User: The target is a ferroxidase from Panagrolaimus, possibly just one domain of it, and the binder is an antibody Fv.

Target: MLASLRPMCSQWSLFLKRSSCQITTFNQNDYERVAEDTLEHLYDYLDQLPEQVDVEPEYDCSYAMGVFTAKISNKVGTYVINKQSPNRQIWLSSPYSGPKRYDFIDKKWIYSHDNVSMHSLLQKEFEKIFGNDKIRIIQLEKDLAKRV

Starting design: VH: QVQLQQSDAELVKPGASVKISCKASGYDFTDQDMHWAKQKPEQGLEWIGYIDPSNGETKYNEKFKGKATLTADKSSSTAYMQLNSLTSEDSAVYFCKREGFDHWGQGTTLTVSS VL: DIQMTQSPASLSVSVGETVTITCRASENIDNNLAWYQQKQGKSPQLLVYAAFVRKDGVPSRFSGSGSGTQYSLKINSLQSEDFGSYYCQHESDRTETFGGGTRLEIK

In silico complex, binder last:
């Protein structure tokens, strides 16, 4: 119940609505934990993906210094996903759908322009790339929601 | 392929207004903000502002408030920048660019000549 | 408002040399920094984003580094096609800020 009542507050919204804003437990320390958990699990899953689907020889994943990269192939290009701690965001650069800036809302990383989660977008795009239904990126989102 | 195609160069007189277009293709026009930048000869790039094509929201660099007006037309996937009360200081190349880093229009040269 | 200070403003160097261009931000930008190359009469072309991620297709002689408030673009073994202008850029709160630029000229 209370988790579903967590509004996203901007700096100015907090000033104007401080007494009425339902401040959640999602503070900077929560952001750091959840963002790191998100990227670590994405890395772990996608680094092991060649065990489940055929990939091109240049397929390569890395995660370092808050930046996750996944080179899919020379034809497709590279996904980049990085922490943006000052904004409490995760930023995506997709070779297909372009840049997205995600906020953590209701246990999901949501892009405000279309209200689609990062995991949902990645699930759809990876299914398109590999042409199969073995992709389980959306399960990572469900698992993350259980840990937060 | 993402493309941002800008309108042709303009030669205008001081005091006039001009409207520069930026037609987007190869992606959903409403998915990202559209930004505009100015570059004078021998000078660097200045950010002008953005428009969110999904809802018309804008934000301007304070320097360009009252000078520039940003609009977008979802049906034609086209962003516009109007520049008012032109002076020789407005002579520059103007770029549209998609939010993020990697897609720029080709630039529109504006020459304000008395 | 975040300010980006880019240095040097210009360099005169020879093919084969190694060059470093720097950008300093007025506050922590958490690697949200891109580097562009711009040839005269052309739009900027992305080289590096997220401070150190090379865009696909950019030669490995280009590398980005840094953290916090200080960032660098390094160009090893300059080629003749590398001469031109270079800019850093930061984006925060849907606002963009550019460095002042560096003109890289043939000696």
């Amino acid at each position: 119940m209370l988790a579903s009542l967590r509004p996203m507050c901007s700096q100015w919204s907090l000033f104007l609505k401080r007494s009425s804003c339902q401040i959640t437990t999602f503070n900077q320390n929560d952001y750091e934990r959840v963002a790191e958990d998100t990227l670590e699990h994405l890395y772990d899953y996608l680094d092991q993906l060649p065990e489940q689907v055929d990939v091109e020889p240049e397929y390569d994943c890395s995660y370092a210094m808050g930046v996750f990269t996944a080179k899919i192939s020379n034809k497709v290009g590279t996904y980049v996903i990085n922490k943006q701690s000052p904004n409490r965001q995760i930023w995506l650069s997709s070779p297909y759908s372009g840049p997205k800036r995600y906020d953590f809302i209701d246990k999901k990383w949501i892009y405000s322009h279309d209200n689609v989660s990062m995991h949902s977008l990645l699930q759809k795009e990876f299914e398109k790339i590999f042409g199969n239904d073995k992709i389980r990126i959306i399960q990572l989102e469900k698992d993350l929601a259980k840990r937060v | 392929q993402v493309q941002l195609q800008q309108s042709d160069a303009e030669l205008v007189k001081p005091g006039a207004s001009v409207k520069i277009s930026c037609k987007a293709s190869g992606y959903d026009f409403t998915d990202q903000d559209m930004h505009w930048a100015k570059q004078k000869p021998e000078q660097g790039l200045e950010w002008i502002g953005y428009i969110d094509p999904s809802n018309g929201e804008t934000k301007y660099n304070e320097k360009f408030k009252g000078k520039a007006t940003l609009t977008a037309d979802k049906s034609s996937s086209t962003a516009y920048m109007q520049l008012n009360s032109l002076t020789s200081e407005d002579s520059a190349v103007y770029f549209c660019k998609r939010e993020g880093f990697d897609h720029w229009g080709q630039g529109t040269t504006l020459t304000v000549s008395s | 408002d975040i300010q980006m200070t880019q240095s040097p403003a210009s360099l005169s160097v020879s093919v084969g040399e190694t060059v470093t261009i720097t950008c300093r931000a007025s506050e922590n930008i958490d690697n949200n920094l891109a580097w562009y190359q711009q040839k005269q009469g052309k739009s900027p072309q992305l080289l590096v984003y997220a401070a150190f991620v090379r865009k696909d297709g950019v030669p490995s002689r280009f590398s980005g580094s840094g953290s916090g408030t200080q960032y660098s673009l390094k160009i090893n073994s300059l080629q003749s096609e590398d001469f031109g202008s270079y800019y850093c850029q930061h984006e925060s709160d849907r606002t963009e800020t550019f460095g002042g630029g560096t003109r890289l000229e043939i000696k």

How does the design sit?

Reply: Structures and outcomes here reflect what a prediction model makes of the interface, with nothing measured in a lab. Numbering runs sequentially along each chain.

The light chain covers the target's strands, with F52, V53 and Y49 against target M65, V67, T69 and V80, and N32 against target Q84 and W91. Heavy-chain D31, Q32, D33 and D52 make polar contacts around target P99, K100 and H113.

User: What does the first step, light-chain D93N, do?

Reply: Predicted binding is unchanged. Either side chain only grazes target N87 from CDR-L3, so the charge seems to matter little. The starting design remains the incumbent.

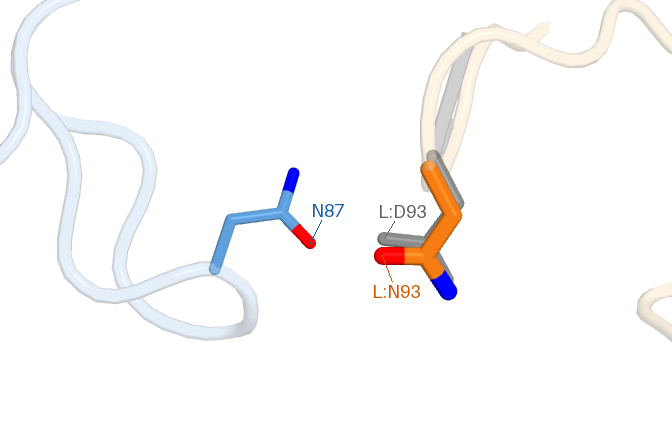
Light-chain D93N near target N87, with the old side chain gray, the new one orange and target residues blue. Each close-up shows one of several predicted models, with close polar atoms joined by dashes; a bond that most other predictions lack is treated as absent in the text.

User: And heavy-chain Q32H?

Reply: It is expected to hurt, and is dropped. In CDR-H1, glutamine hydrogen-bonds to the backbone of target S97 and P99. Histidine keeps the P99 bond but loses S97, perhaps because its rigid ring cannot reach both.

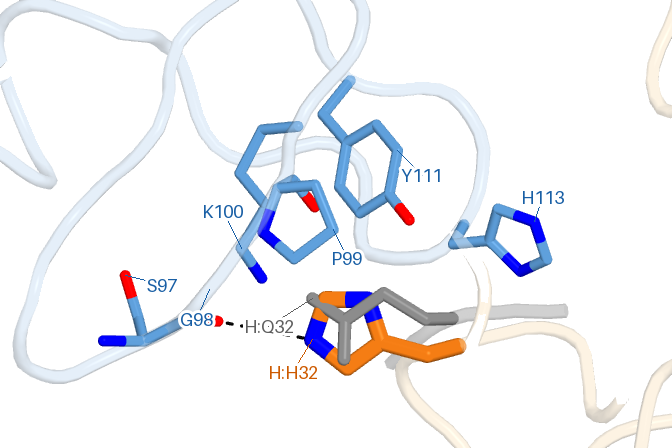
Heavy-chain Q32H with target S97 and P99.

User: What about light-chain N32Y, F52W and D56S together?

Reply: Predicted affinity is much lower, so the incumbent stays. These CDR-L1 and CDR-L2 positions originally touch target Q84 and W91, M65 and V67, and T78, respectively. Larger rings might crowd the surface, but the variant has no reliable modelled placement to show a cause.

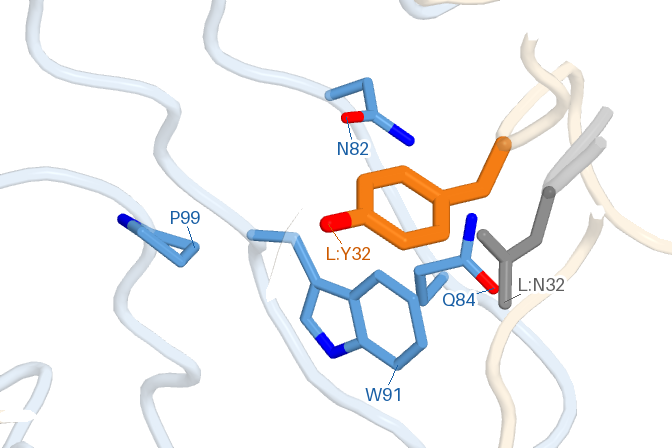
Light-chain N32Y with target N82, Q84 and W91.

User: How does heavy-chain S54T fare?

Reply: It is computed to be neutral and is not kept. Both small CDR-H2 side chains merely brush target H113, and heavy-chain D52 loses its hold there at no evident cost.

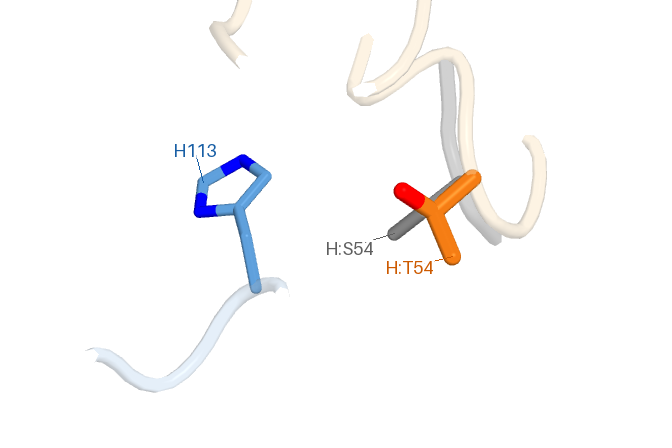
Heavy-chain S54T beside target H113.

User: And heavy-chain T30N with light-chain I29L and D56G?

Reply: The set is predicted to diminish binding sharply and is discarded. The first two positions, in CDR-H1 and CDR-L1, hardly reach the target, while glycine removes the side chain bonding to target T78. With the docking uncertain, that remains only a possible cause.

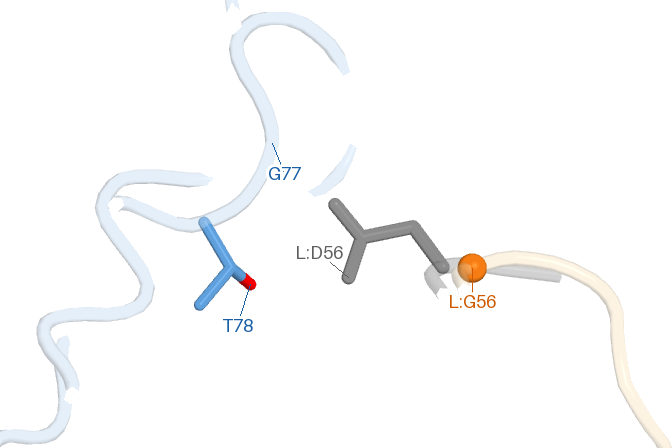
Light-chain D56G with target G77 and T78.

User: What comes of heavy-chain D31Q with light-chain N31T and S92L?

Reply: Predicted binding is improved, making this the incumbent. Heavy-chain Q31 trades a salt bridge with target K100 for a hydrogen bond, and no longer holds a negative charge near target D114. In CDR-L3, L92 rests against target P86 and N87, where serine scarcely reached, while T31 in CDR-L1 makes only faint contact. Less repulsion and fuller packing may both contribute.

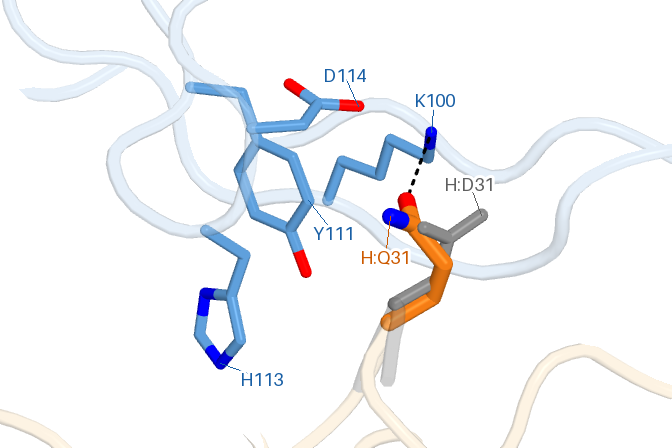
Heavy-chain D31Q with target K100, Y111 and D114.

User: What about light-chain D30G alone?

Reply: It is expected to help, and is carried forward. The aspartate's hydrogen bonds to target S85 disappear, but the backbone of light-chain I29 now bonds to target Q84, and light-chain T31 settles against target V67. Glycine's flexibility plausibly lets CDR-L1 fit better.

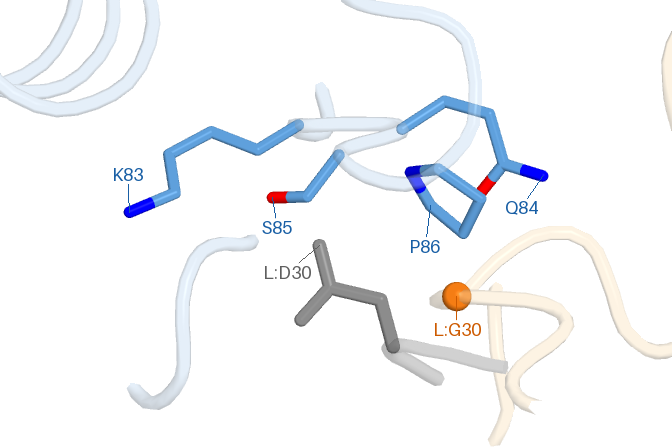
Light-chain D30G with target Q84, S85 and P86.

User: And heavy-chain S54R with light-chain I29T and Y49W?

Reply: Predicted affinity is higher, and all three replacements enter the incumbent. The long arginine lies against target H113 and bonds to the backbone of S112 and H113. In the light-chain framework, the larger W49 ring keeps target V80 and adds S93. T29 preserves the backbone bond to target Q84. Their separate contributions are unknown.

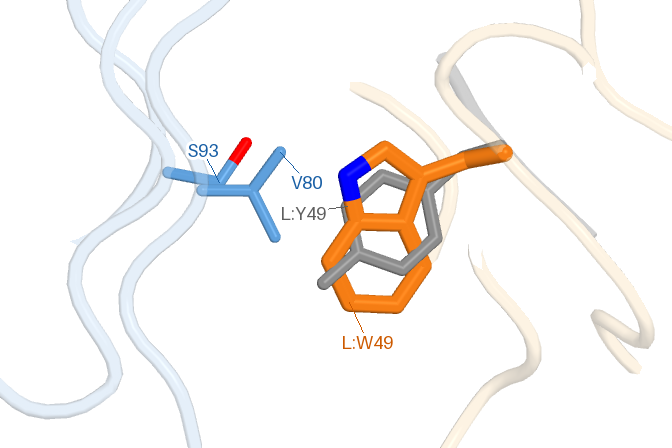
Light-chain Y49W with target V80 and S93.

User: How do light-chain T29Q, F52Y and V53S fare?

Reply: They are computed to be strongly unfavorable and are rejected. Q29 and Y52 retain their predecessors' contacts, but serine gives up valine's packing against target T69 and V80. Losing nonpolar cover in CDR-L2 is a plausible explanation, though not an isolated one.

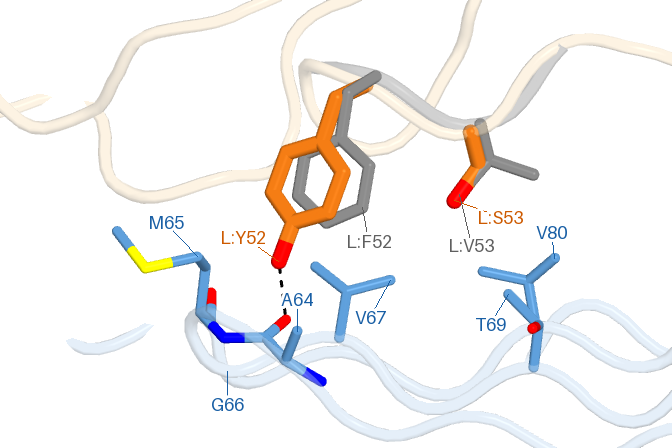
Light-chain F52Y and V53S with target M65, V67, T69 and V80.

User: What about heavy-chain R98H and E99P with light-chain N28D?

Reply: Predicted binding is greatly reduced, so the incumbent holds. In CDR-H3, proline forfeits glutamate's salt bridge with target R101 and its contact with W91, and may distort the loop. Heavy-chain D33 also loses its bridge to target R101. The other two replaced positions have little target contact before or after.

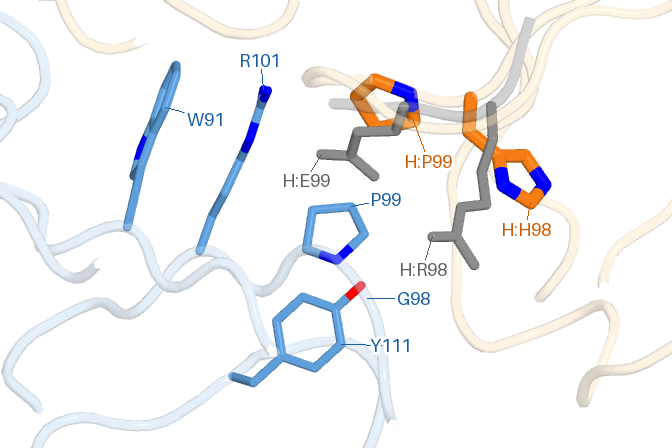
Heavy-chain E99P and R98H with target W91, P99 and R101.

User: And heavy-chain Q31K with light-chain G30D and D93N?

Reply: These are expected to hurt and are set aside. Lysine gains a salt bridge with target D114 but loses the bond to K100. D30 regains target S85, while light-chain T29 and T31 lose bonds along target N82 to Q84, which may outweigh the gains. N93 stays peripheral.

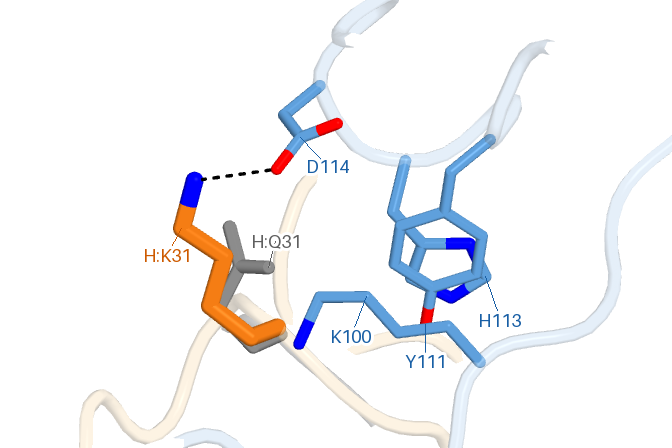
Heavy-chain Q31K with target K100, Y111 and D114.

User: What follows from heavy-chain R54Q with light-chain N32F and F52E?

Reply: Predicted affinity is far lower, and none is kept. Q54 loses arginine's grip on target S112 and H113. F32 still meets target W91, but its ring cannot replace asparagine's hydrogen bond to N82. Charged E52 abandons the packing against nonpolar target M65 and V67. Each loss could contribute.

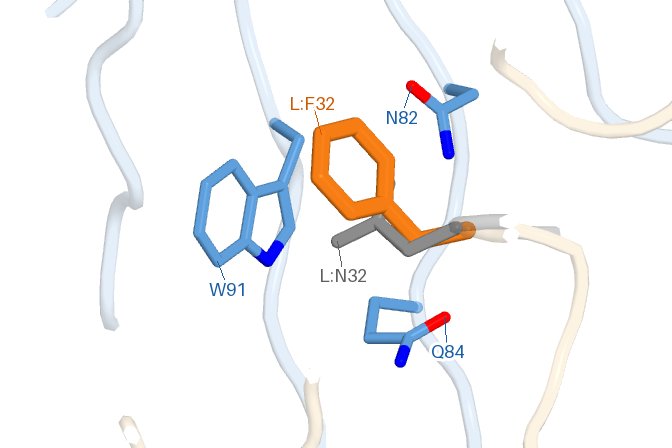
Light-chain N32F with target N82, Q84 and W91.

User: How about heavy-chain Q32T with light-chain N28D and G30D?

Reply: The combination is predicted to diminish binding, leaving the incumbent in place. Threonine touches target P99 but seems too short for glutamine's bonds to the target backbone. D30 bonds to target S85, and light-chain T29 again loses target Q84. D28 remains at the fringe.

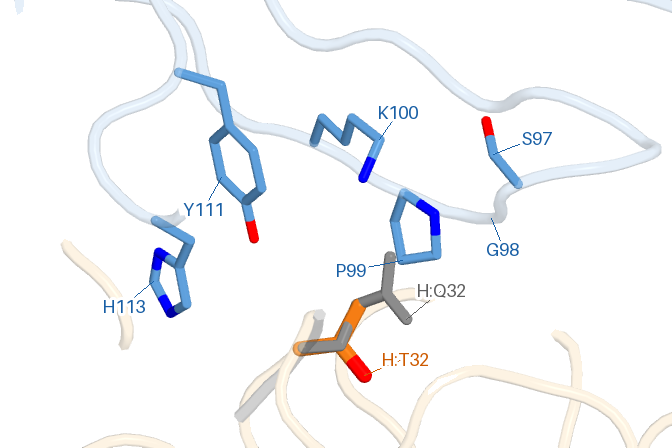
Heavy-chain Q32T with target S97 and P99.

User: And heavy-chain R54Y?

Reply: Predicted binding is essentially unchanged, so arginine stays. Tyrosine loses the bond to target S112 but still lies against H113 and bonds to its backbone. A positive charge appears unnecessary here.

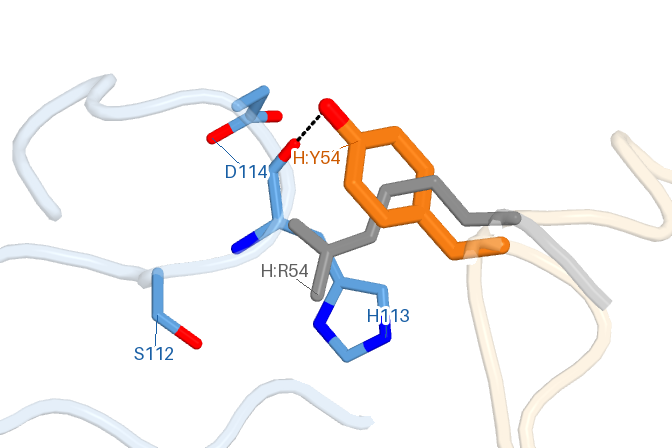
Heavy-chain R54Y with target S112 and H113.

User: What do light-chain G30D, N32Y and D56E do?

Reply: They are expected to hurt badly and are discarded. Y32 gains a hydrogen bond to target W91 but loses those to N82 and Q84. D30's return to target S85 again coincides with light-chain T29 losing target Q84. The longer E56 no longer bonds to target T78. CDR-L1 seems to fit less well, though blame cannot be divided.

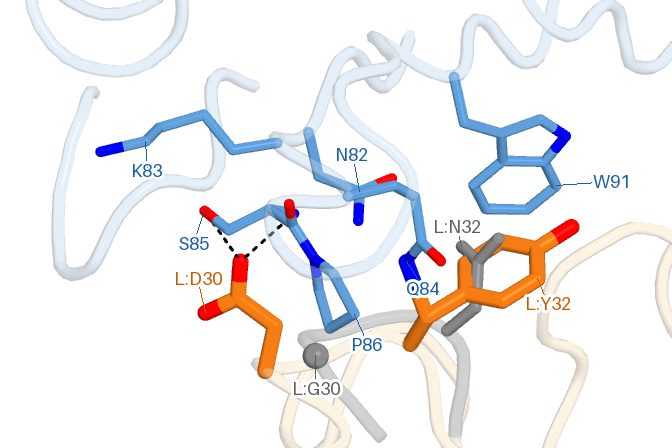
Light-chain N32Y and G30D with target N82, Q84, S85 and W91.

User: And heavy-chain Q32F and R54S with light-chain E91D?

Reply: Predicted binding is sharply reduced, and the incumbent stands. F32 and S54 lose the hydrogen bonds to the backbone of target S97, P99, S112 and H113. In CDR-L3, D91 gains a salt bridge with target R101 but loses a backbone bond to Q84. The new bridge apparently cannot compensate.

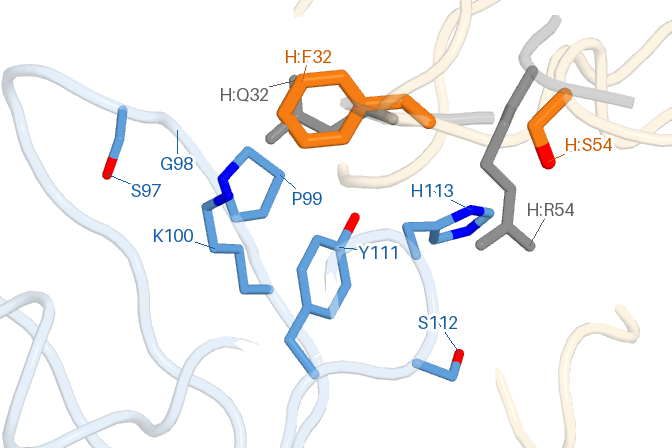
Heavy-chain Q32F and R54S with target S97, P99, S112 and H113.

User: What about heavy-chain F101Q?

Reply: It is computed to be highly unfavorable and is not adopted. This CDR-H3 phenylalanine only skims target W91, and glutamine makes no stable contact, so direct contacts explain little. Heavy-chain E99 and light-chain T31 and N32 also lose contacts, suggesting that the ring supports the surrounding loops.

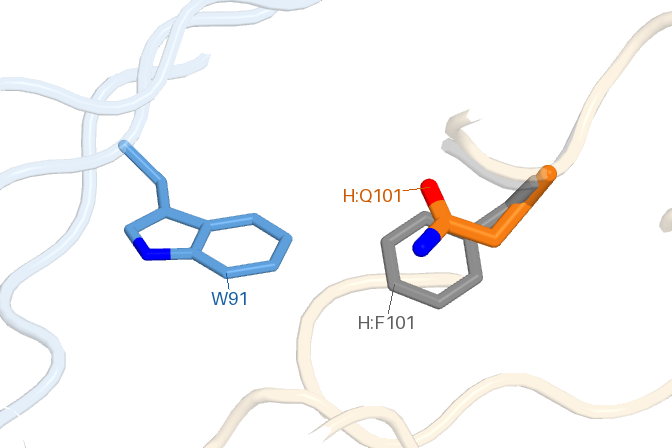
Heavy-chain F101Q near target W91.

User: Which design is best overall?

Reply: It is the incumbent carrying heavy-chain D31Q and S54R with light-chain I29T, D30G, N31T, Y49W and S92L. Its predicted binding is far better than the start's, and its interface is modelled with confidence.

Final design: VH: QVQLQQSDAELVKPGASVKISCKASGYDFTQQDMHWAKQKPEQGLEWIGYIDPRNGETKYNEKFKGKATLTADKSSSTAYMQLNSLTSEDSAVYFCKREGFDHWGQGTTLTVSS VL: DIQMTQSPASLSVSVGETVTITCRASENTGTNLAWYQQKQGKSPQLLVWAAFVRKDGVPSRFSGSGSGTQYSLKINSLQSEDFGSYYCQHELDRTETFGGGTRLEIK

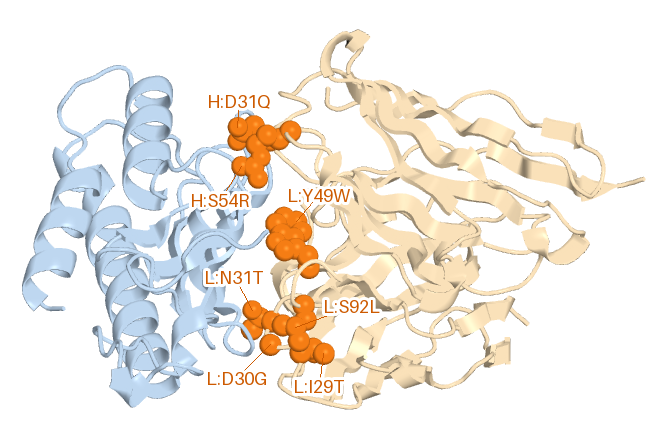
The final complex, with the target pale blue, the binder pale orange and side chains that differ from the start as orange spheres.

User: What does this target want from a binder?

Reply: The predictions favor nonpolar cover over target M65, V67, T69 and V80, supplied by light-chain W49, F52 and V53, with light-chain L92 against target P86. Along target N82 to Q84, they favor compact hydrogen-bonding residues at light-chain T31 and N32, beside a flexible G30. Light-chain D56 bonds to target T78.

On the heavy chain, they favor neutral amides at Q31 and Q32 for target K100 and the backbone of S97 and P99, and acids at D33 and E99 for target R101. Arginine and tyrosine serve about equally at position 54, against target H113, and F101 is worth keeping despite its slight contact.

They disfavor aspartate at light-chain 30, histidine at heavy-chain 32 and glutamine at heavy-chain 101. Aromatics at light-chain 32, polar replacements at light-chain 52 and 53, and proline at heavy-chain 99 also look risky, though that evidence comes only from combined replacements.